The site on UPF0225 protein CMH17_00460, from Gammaproteobacteria, poses a mixed chemical problem. Aromatic and aliphatic side chains lie among charged and polar groups, so a binder must cover oily surface while compensating the polar groups it shields from water. The candidate here is an 84-residue minibinder.

Target sequence: MSDQDCPCLSGKTYQDCCGLLHQGKQTAVTAEQLMRSRYSAFVMKQSNYLQTTLHPSQRQPDDTNSLQQTMQTTQWLGLTIIEHSQDGDEAEVEFIAFYLDNPMGQLHERSRFCRQDGLWFYLDGEFLPPIKLGRNDKCICGSGKKLKRCHG

Starting binder: KKKKKKERYSSFFFIEMLKKYRQIVKQIKENEDDDDVIDEIVEEFILNDKQLEMFDRLIELQYPGRINSKERKKLIRVIDKKKQ

Here is the predicted structure of the unmutated complex.
Amino acid sequence: MSDQDCPCLSGKTYQDCCGLLHQGKQTAVTAEQLMRSRYSAFVMKQSNYLQTTLHPSQRQPDDTNSLQQTMQTTQWLGLTIIEHSQDGDEAEVEFIAFYLDNPMGQLHERSRFCRQDGLWFYLDGEFLPPIKLGRNDKCICGSGKKLKRCHG
Amino acid sequence: KKKKKKERYSSFFFIEMLKKYRQIVKQIKENEDDDDVIDEIVEEFILNDKQLEMFDRLIELQYPGRINSKERKKLIRVIDKKKQ
């Protein structure tokens, strides 16, 4: 793997993909792009980006501490986008983010987004059941190993 | 208190609750024959109504998916005790 592959697994480098959004050189033009950039921000520990792209109505007093703890204690393994849709200034993205845990963690979420003043924000999500992964399936990390011999 | 069929939360909240959930499950597994020890340990968790609702959802969704029926009953009992 390239040392600079974007964590969102778009196939682009970080600096040509989510890094542009994290540096403020671009803003997300779709909710799907925002969601990918937020996943990359968790991986790259870009806590300010995560706070500013969370809609103000959803912010909680202790978000900064909770966010930093999550980023310090969570190792992300991969991202799969299942589905996304947009209707005007509202959008949804369904995805699974995988993280290191025993057994391997899954964040299976159908997330809501809204656009206000030309900017997309994450609102909240509906959490869905984890998917069942076969022990002999290839690991989602891309190693080429079976799940039971990698992150299973 | 939420009345909707669909529970909606931020990813931060969900991940935080998953970590607390796994801590409780770990204690249940490590102390399987001593409900008093389990109750003492879980008593130290401060959980509000929103967090207890999320625990119900996590149990319903089978996160994580590796608890047996005995452990599930103990988990439900512990969470119900916190709701009182």

Nothing here is measured; all structures and outcomes are computed predictions. Each mutant is made from, and compared with, the working design, meaning the best so far. Only a predicted improvement is carried forward.

## Mutant 1

Problem. Is phenylalanine in place of Tyr9 an improvement or a regression?

Solution. Neither; predicted binding is on par. Either loop residue rests against the target's Phe127 and forms a backbone-to-backbone hydrogen bond with its Gly125. The tyrosine hydroxyl appears dispensable.

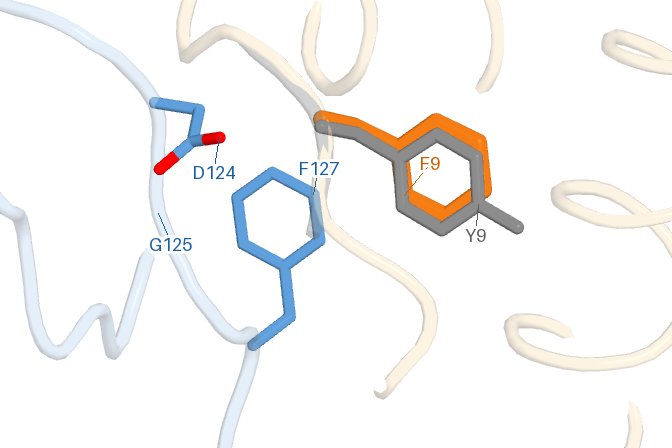
Phenylalanine (new, orange) in place of Tyr9 (old, gray), with target Asp124, Gly125 and Phe127 in blue. Only one of the repeated predictions is pictured each time, with dashes for its possible hydrogen bonds; a bond that most other predictions lack is treated as absent in the text.

## Mutant 2

Problem. Does glutamate in place of Gln62 strengthen binding?

Solution. No, modelled binding stays about the same. Neither loop residue keeps hold of the target, so the added charge has no steady partner there.

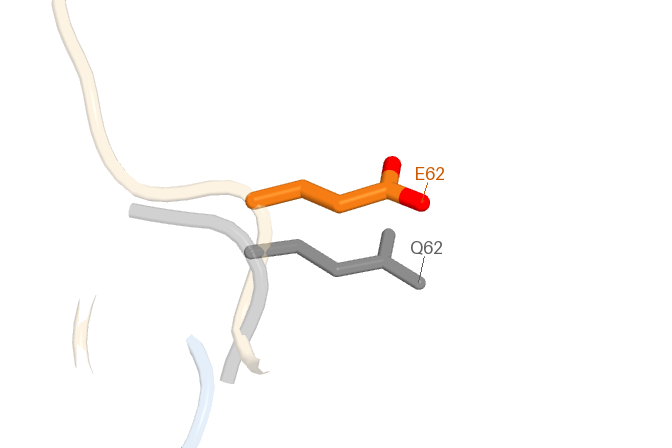
Glutamate in place of Gln62, with no target residue close enough to draw.

## Mutant 3

Problem. Phenylalanine in place of Tyr9, with aspartate in place of Tyr63: gain, loss or wash?

Solution. A predicted wash. Position 9 keeps its contacts, while loop position 63 gives up the target's Pro130 and a hydrogen bond to its Leu128 backbone. Binder Arg66 may compensate by gaining a salt bridge to target Asp101 and a hydrogen bond to the Pro103 backbone.

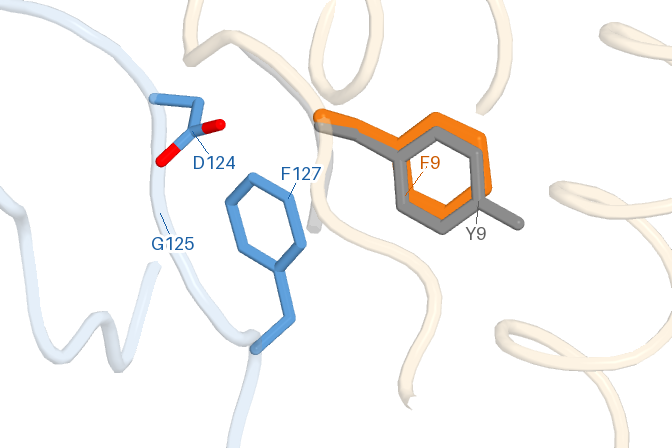
Phenylalanine in place of Tyr9, beside target Asp124, Gly125 and Phe127.

## Mutant 4

Problem. A budget covers only mutants that improve binding. Does methionine in place of Ile15 qualify?

Solution. It does not; computed binding is flat. From the binder's first helix, both side chains meet target Thr70 and Trp76, a patch that seems to accept either a branched or a flexible hydrophobic group.

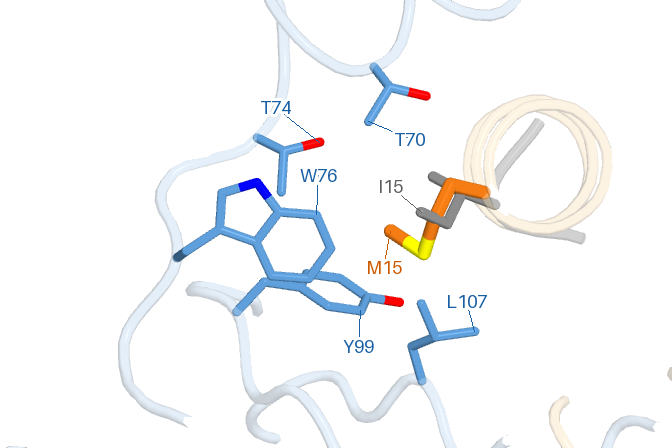
Methionine in place of Ile15, near target Thr70 and Trp76.

## Mutant 5

Problem. Is threonine in place of Ser11 an improvement or a regression?

Solution. A predicted improvement, and Thr11 joins the working design. This first-helix residue retains serine's hydrogen bonds to target Glu109 and Tyr122 and now also touches Phe42. The extra methyl group probably adds nonpolar packing without sacrificing the hydroxyl's partners, although binder Met54 loses touch with target Phe127.

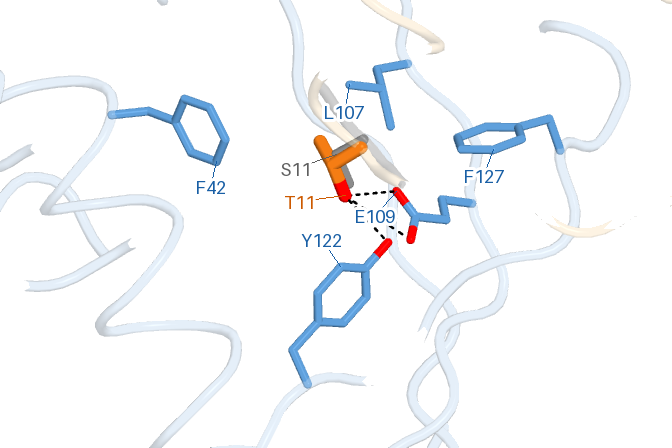
Threonine in place of Ser11, among target Phe42, Glu109 and Tyr122.

## Mutant 6

Problem. Does threonine in place of Ser10 strengthen binding?

Solution. No, predicted binding is much the same. Serine in this loop only grazes the target, whereas threonine settles against its Tyr122 and Asp124. The binder also shifts, and its Lys19 loses hydrogen bonds to target Thr73 and Thr74, perhaps cancelling the benefit.

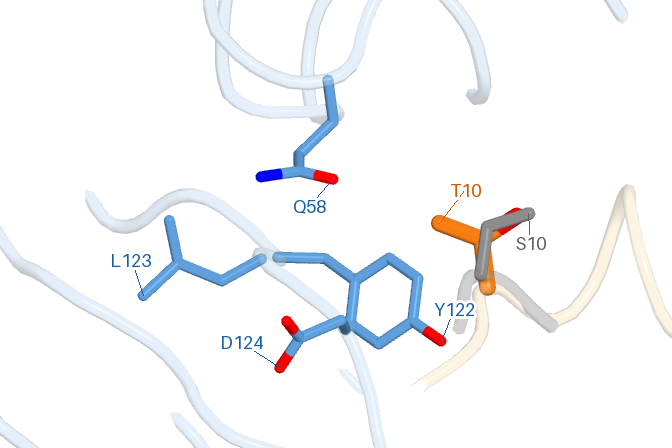
Threonine in place of Ser10, near target Tyr122 and Asp124.

## Mutant 7

Problem. Threonine in place of Ser10, with glutamate in place of Phe12: gain, loss or wash?

Solution. A predicted gain, and both mutations are carried forward. Thr10 lies against target Tyr122. In the first helix, Phe12 touches target Leu67 and Thr70; glutamate instead meets Leu67 and Phe42 and forms a salt bridge with Arg38. Its carbon stem suits the oily surface, and its carboxylate suits the arginine. Since Thr10 alone makes little difference, Glu12 probably drives the gain, though it may need Thr10 alongside.

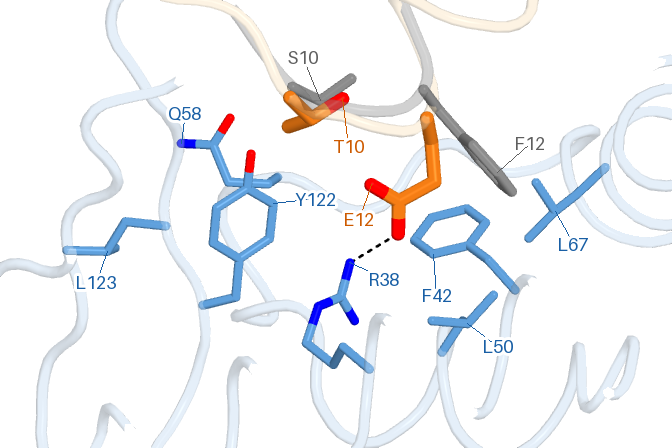
Threonine and glutamate in place of Ser10 and Phe12, near target Arg38, Phe42, Leu67 and Tyr122.

## Mutant 8

Problem. If only stronger binders are funded, does leucine in place of Tyr9 qualify?

Solution. It does not; expected binding goes down. Leucine preserves the contacts with target Gly125 and Phe127, but binder Arg8, Arg57 and Arg66 lose their respective links to target Gly125, the Phe127 backbone and Asp101. As phenylalanine is tolerated here, a flat aromatic ring may help seat the wider interface.

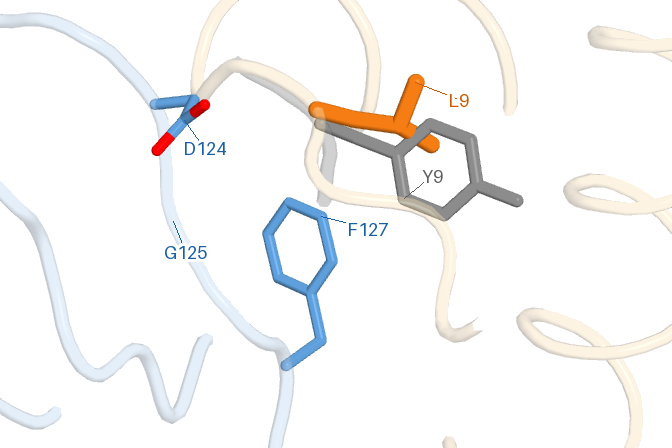
Leucine in place of Tyr9, beside target Gly125 and Phe127.

## Mutant 9

Problem. Is tyrosine in place of Leu18, with threonine in place of Lys19, an improvement or a regression?

Solution. Neither; the prediction is level. In the first helix, Tyr18 keeps leucine's contact with target Tyr99 and adds a hydrogen bond to Asp101, while the shorter Thr19 scarcely reaches lysine's partner, target Thr70. The effects may offset each other.

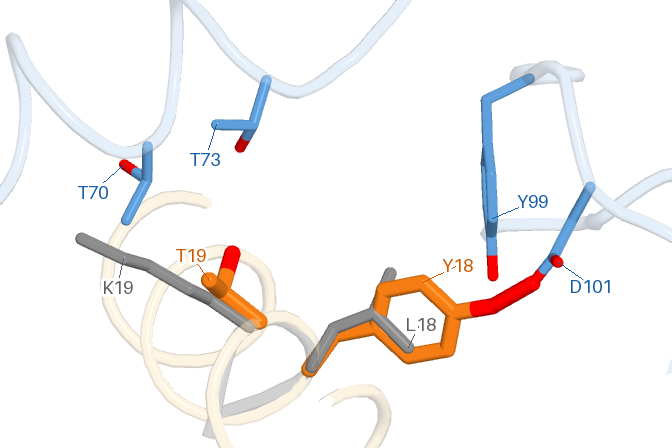
Tyrosine and threonine in place of Leu18 and Lys19, near target Thr70, Tyr99 and Asp101.

## Mutant 10

Problem. Does methionine in place of Tyr9, with glutamine in place of Arg22, strengthen binding?

Solution. No, modelled binding gets weaker. Met9 keeps tyrosine's contacts but lacks its ring. Arg22, in the first helix, engages the target's Tyr99, Leu100 backbone and, by a salt bridge, Asp101; glutamine offers only a hydrogen bond to Asp101. Binder Arg66 loses its bridge to that aspartate too. Either mutation could be responsible.

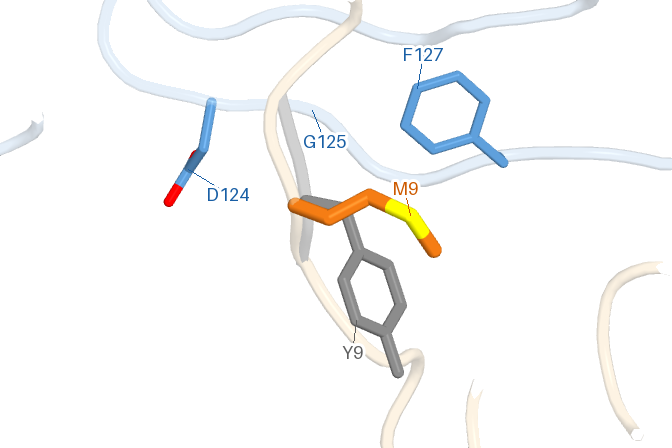
Methionine in place of Tyr9, beside target Gly125 and Phe127.

## Mutant 11

Problem. Isoleucine in place of Asn48: gain, loss or wash?

Solution. A large predicted loss. Neither loop residue has a lasting target contact, so direct interactions do not explain it. The binder shifts, its Arg57 releasing the target's Phe127 backbone and its Arg66 losing the Asp101 bridge. Asparagine can adopt turn conformations that isoleucine resists, so the loop's shape may be disturbed.

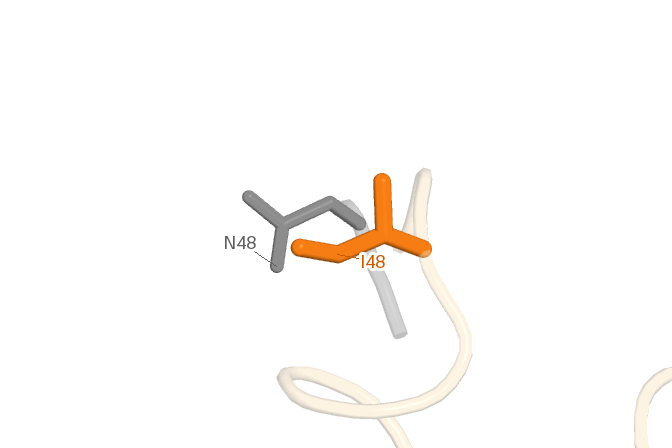
Isoleucine in place of Asn48, with no target residue close enough to draw.

## Mutant 12

Problem. On a budget reserved for improvements, does glutamate in place of Thr11, with leucine in place of Phe14, qualify?

Solution. It does not; computed binding falls. Glu11 gains a salt bridge to target Arg38 but loses threonine's side-chain hydrogen bonds and brings negative charge close to target Glu109. One helical turn along, Leu14 keeps target Phe127 but trades Leu107 for Glu109. Charge repulsion and the missing ring are both plausible causes, and this mutant cannot separate them.

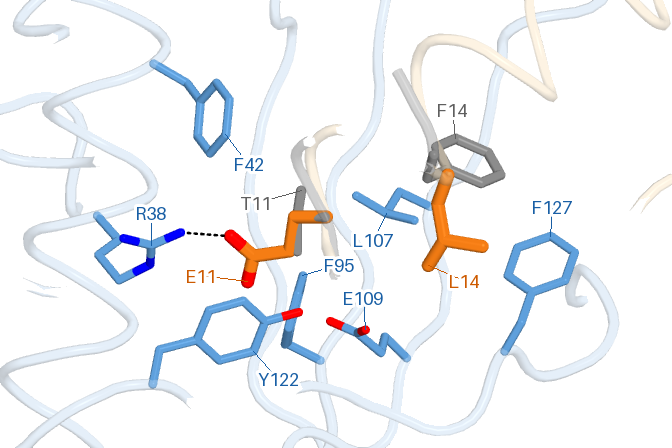
Glutamate and leucine in place of Thr11 and Phe14, among target Arg38, Leu107, Glu109 and Phe127.

## Mutant 13

Problem. Is tryptophan in place of Glu12 an improvement or a regression?

Solution. A predicted regression. Tryptophan lies across target Ser66, Leu67 and Thr70, forfeiting Phe42 and the Arg38 salt bridge. Together with the phenylalanine comparison, this suggests that charge pairing is worth more here than aromatic bulk.

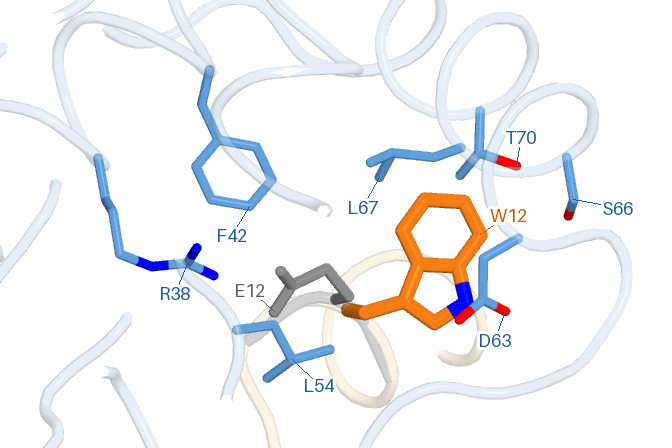
Tryptophan in place of Glu12, near target Arg38, Ser66, Leu67 and Thr70.

## Mutant 14

Problem. Does leucine in place of Tyr63 strengthen binding?

Solution. No, expected binding stays about the same. In the working design, Tyr63 no longer holds a steady contact. Leucine reaches target Gly105 and Pro130, but that packing brings no evident benefit.

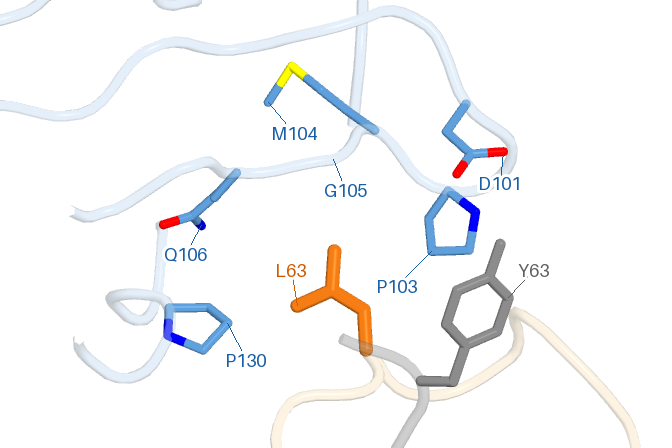
Leucine in place of Tyr63, near target Gly105 and Pro130.

## Mutant 15

Problem. Phenylalanine in place of Glu16: gain, loss or wash?

Solution. A computed wash. This first-helix glutamate merely brushes target Ser66 and Thr70, and phenylalanine brushes only Thr70. The ring apparently finds little surface to cover.

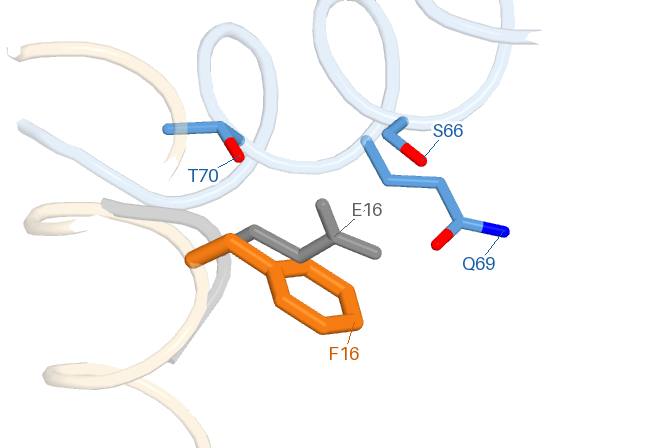
Phenylalanine in place of Glu16, near target Ser66, Gln69 and Thr70.

## Mutant 16

Problem. If only improvements earn a place, does tryptophan in place of Arg8 qualify?

Solution. It does not; predicted binding is flat. This loop arginine pairs with target Asp124 but sits near the like charge of target Arg112. Tryptophan removes both attraction and repulsion while extending the packing to target Glu126, seemingly an even exchange.

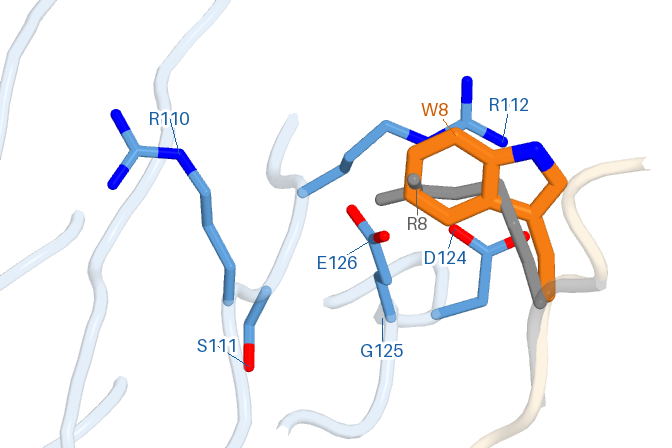
Tryptophan in place of Arg8, beside target Arg112, Asp124 and Glu126.

## Mutant 17

Problem. Is leucine in place of Glu7 an improvement or a regression?

Solution. Neither; it is modelled as on par. Both loop residues only skim the target around Gly125 and Glu126, which may be why exchanging charge for hydrocarbon matters little.

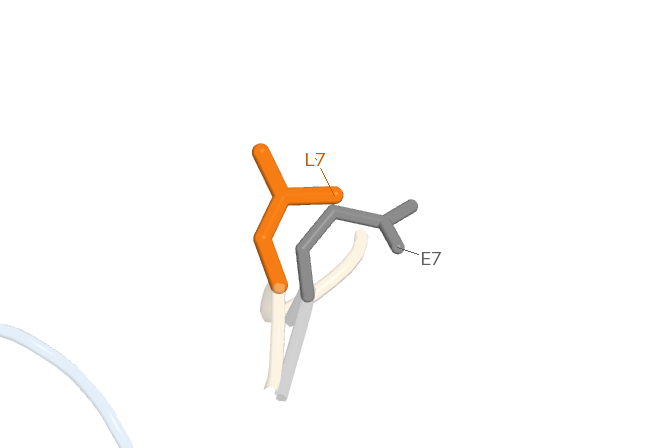
Leucine in place of Glu7, with no target residue close enough to draw.

## Mutant 18

Problem. Does methionine in place of Thr11 strengthen binding?

Solution. No, computed binding holds about level. Methionine loses the hydroxyl's hydrogen bonds to target Glu109 and Tyr122, keeps Phe42 and the backbone bond to Tyr122, and reaches Trp76 and Leu107. Added hydrophobic packing appears to repay the polar losses.

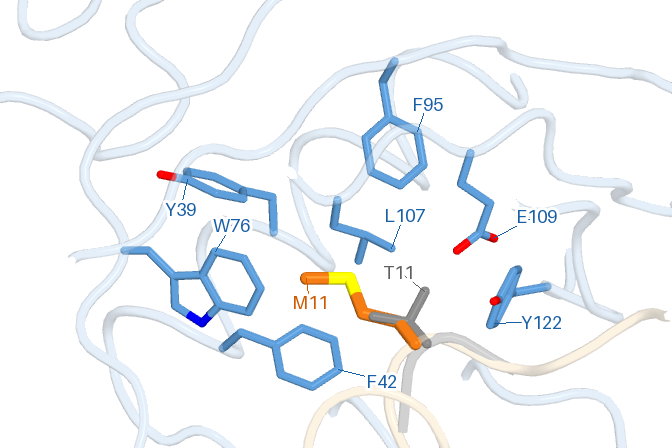
Methionine in place of Thr11, among target Phe42, Trp76, Leu107 and Tyr122.

## Mutant 19

Problem. Asparagine in place of Tyr63: gain, loss or wash?

Solution. A predicted gain, and Asn63 is kept. Asparagine rests on target Pro130, where tyrosine has no steady hold. Leucine also reaches that proline without benefit, so the contact alone does not explain the result.

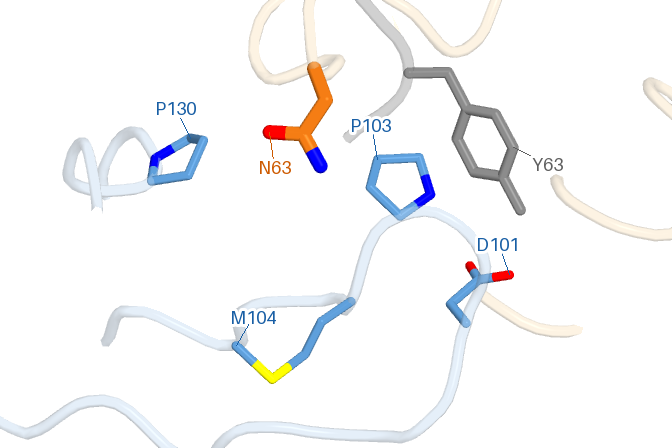
Asparagine in place of Tyr63, near target Pro103 and Pro130.

## What the target wants

The best design overall has threonine in place of both Ser10 and Ser11, glutamate in place of Phe12 and asparagine in place of Tyr63. It is predicted to bind far better than the starting binder, with a confidently modelled interface.

Final binder: KKKKKKERYTTEFFIEMLKKYRQIVKQIKENEDDDDVIDEIVEEFILNDKQLEMFDRLIELQNPGRINSKERKKLIRVIDKKKQ

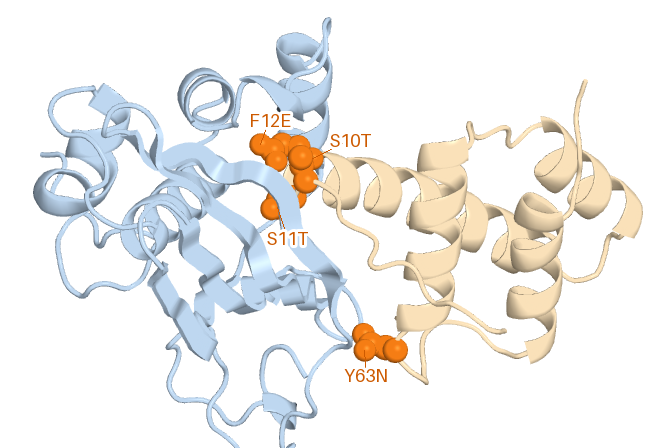
The final complex, with the target pale blue, the binder pale orange and the mutated side chains as orange spheres.

The predictions favor a first helix that combines packing with matched polar groups. Threonine at binder position 11 touches target Phe42 while hydrogen bonding to Glu109 and Tyr122, and methionine does about as well, apparently through packing. Glutamate at 12 pairs with target Arg38. Binder Phe14, Ile15 and Leu18 cover nonpolar surface that includes target Phe127, Trp76 and Tyr99, with methionine also accepted at 15.

In the loops, the predictions favor an aromatic ring at binder position 9, against target Phe127, and asparagine at 48 and 63; threonine at 10 rests on target Tyr122 but gives no gain alone. Binder Met54, Arg57 and Leu61 gather around the same Phe127, while binder Arg22 and Arg66 supply positive charge to target Asp101.

They disfavor leucine at 9, tryptophan at 12 and especially isoleucine at 48, despite its lack of a steady target contact. Methionine at 9 with glutamine at 22, and glutamate at 11 with leucine at 14, are disfavored as pairs. The mutations at the fringe positions 7, 16 and 62 offer no predicted advantage.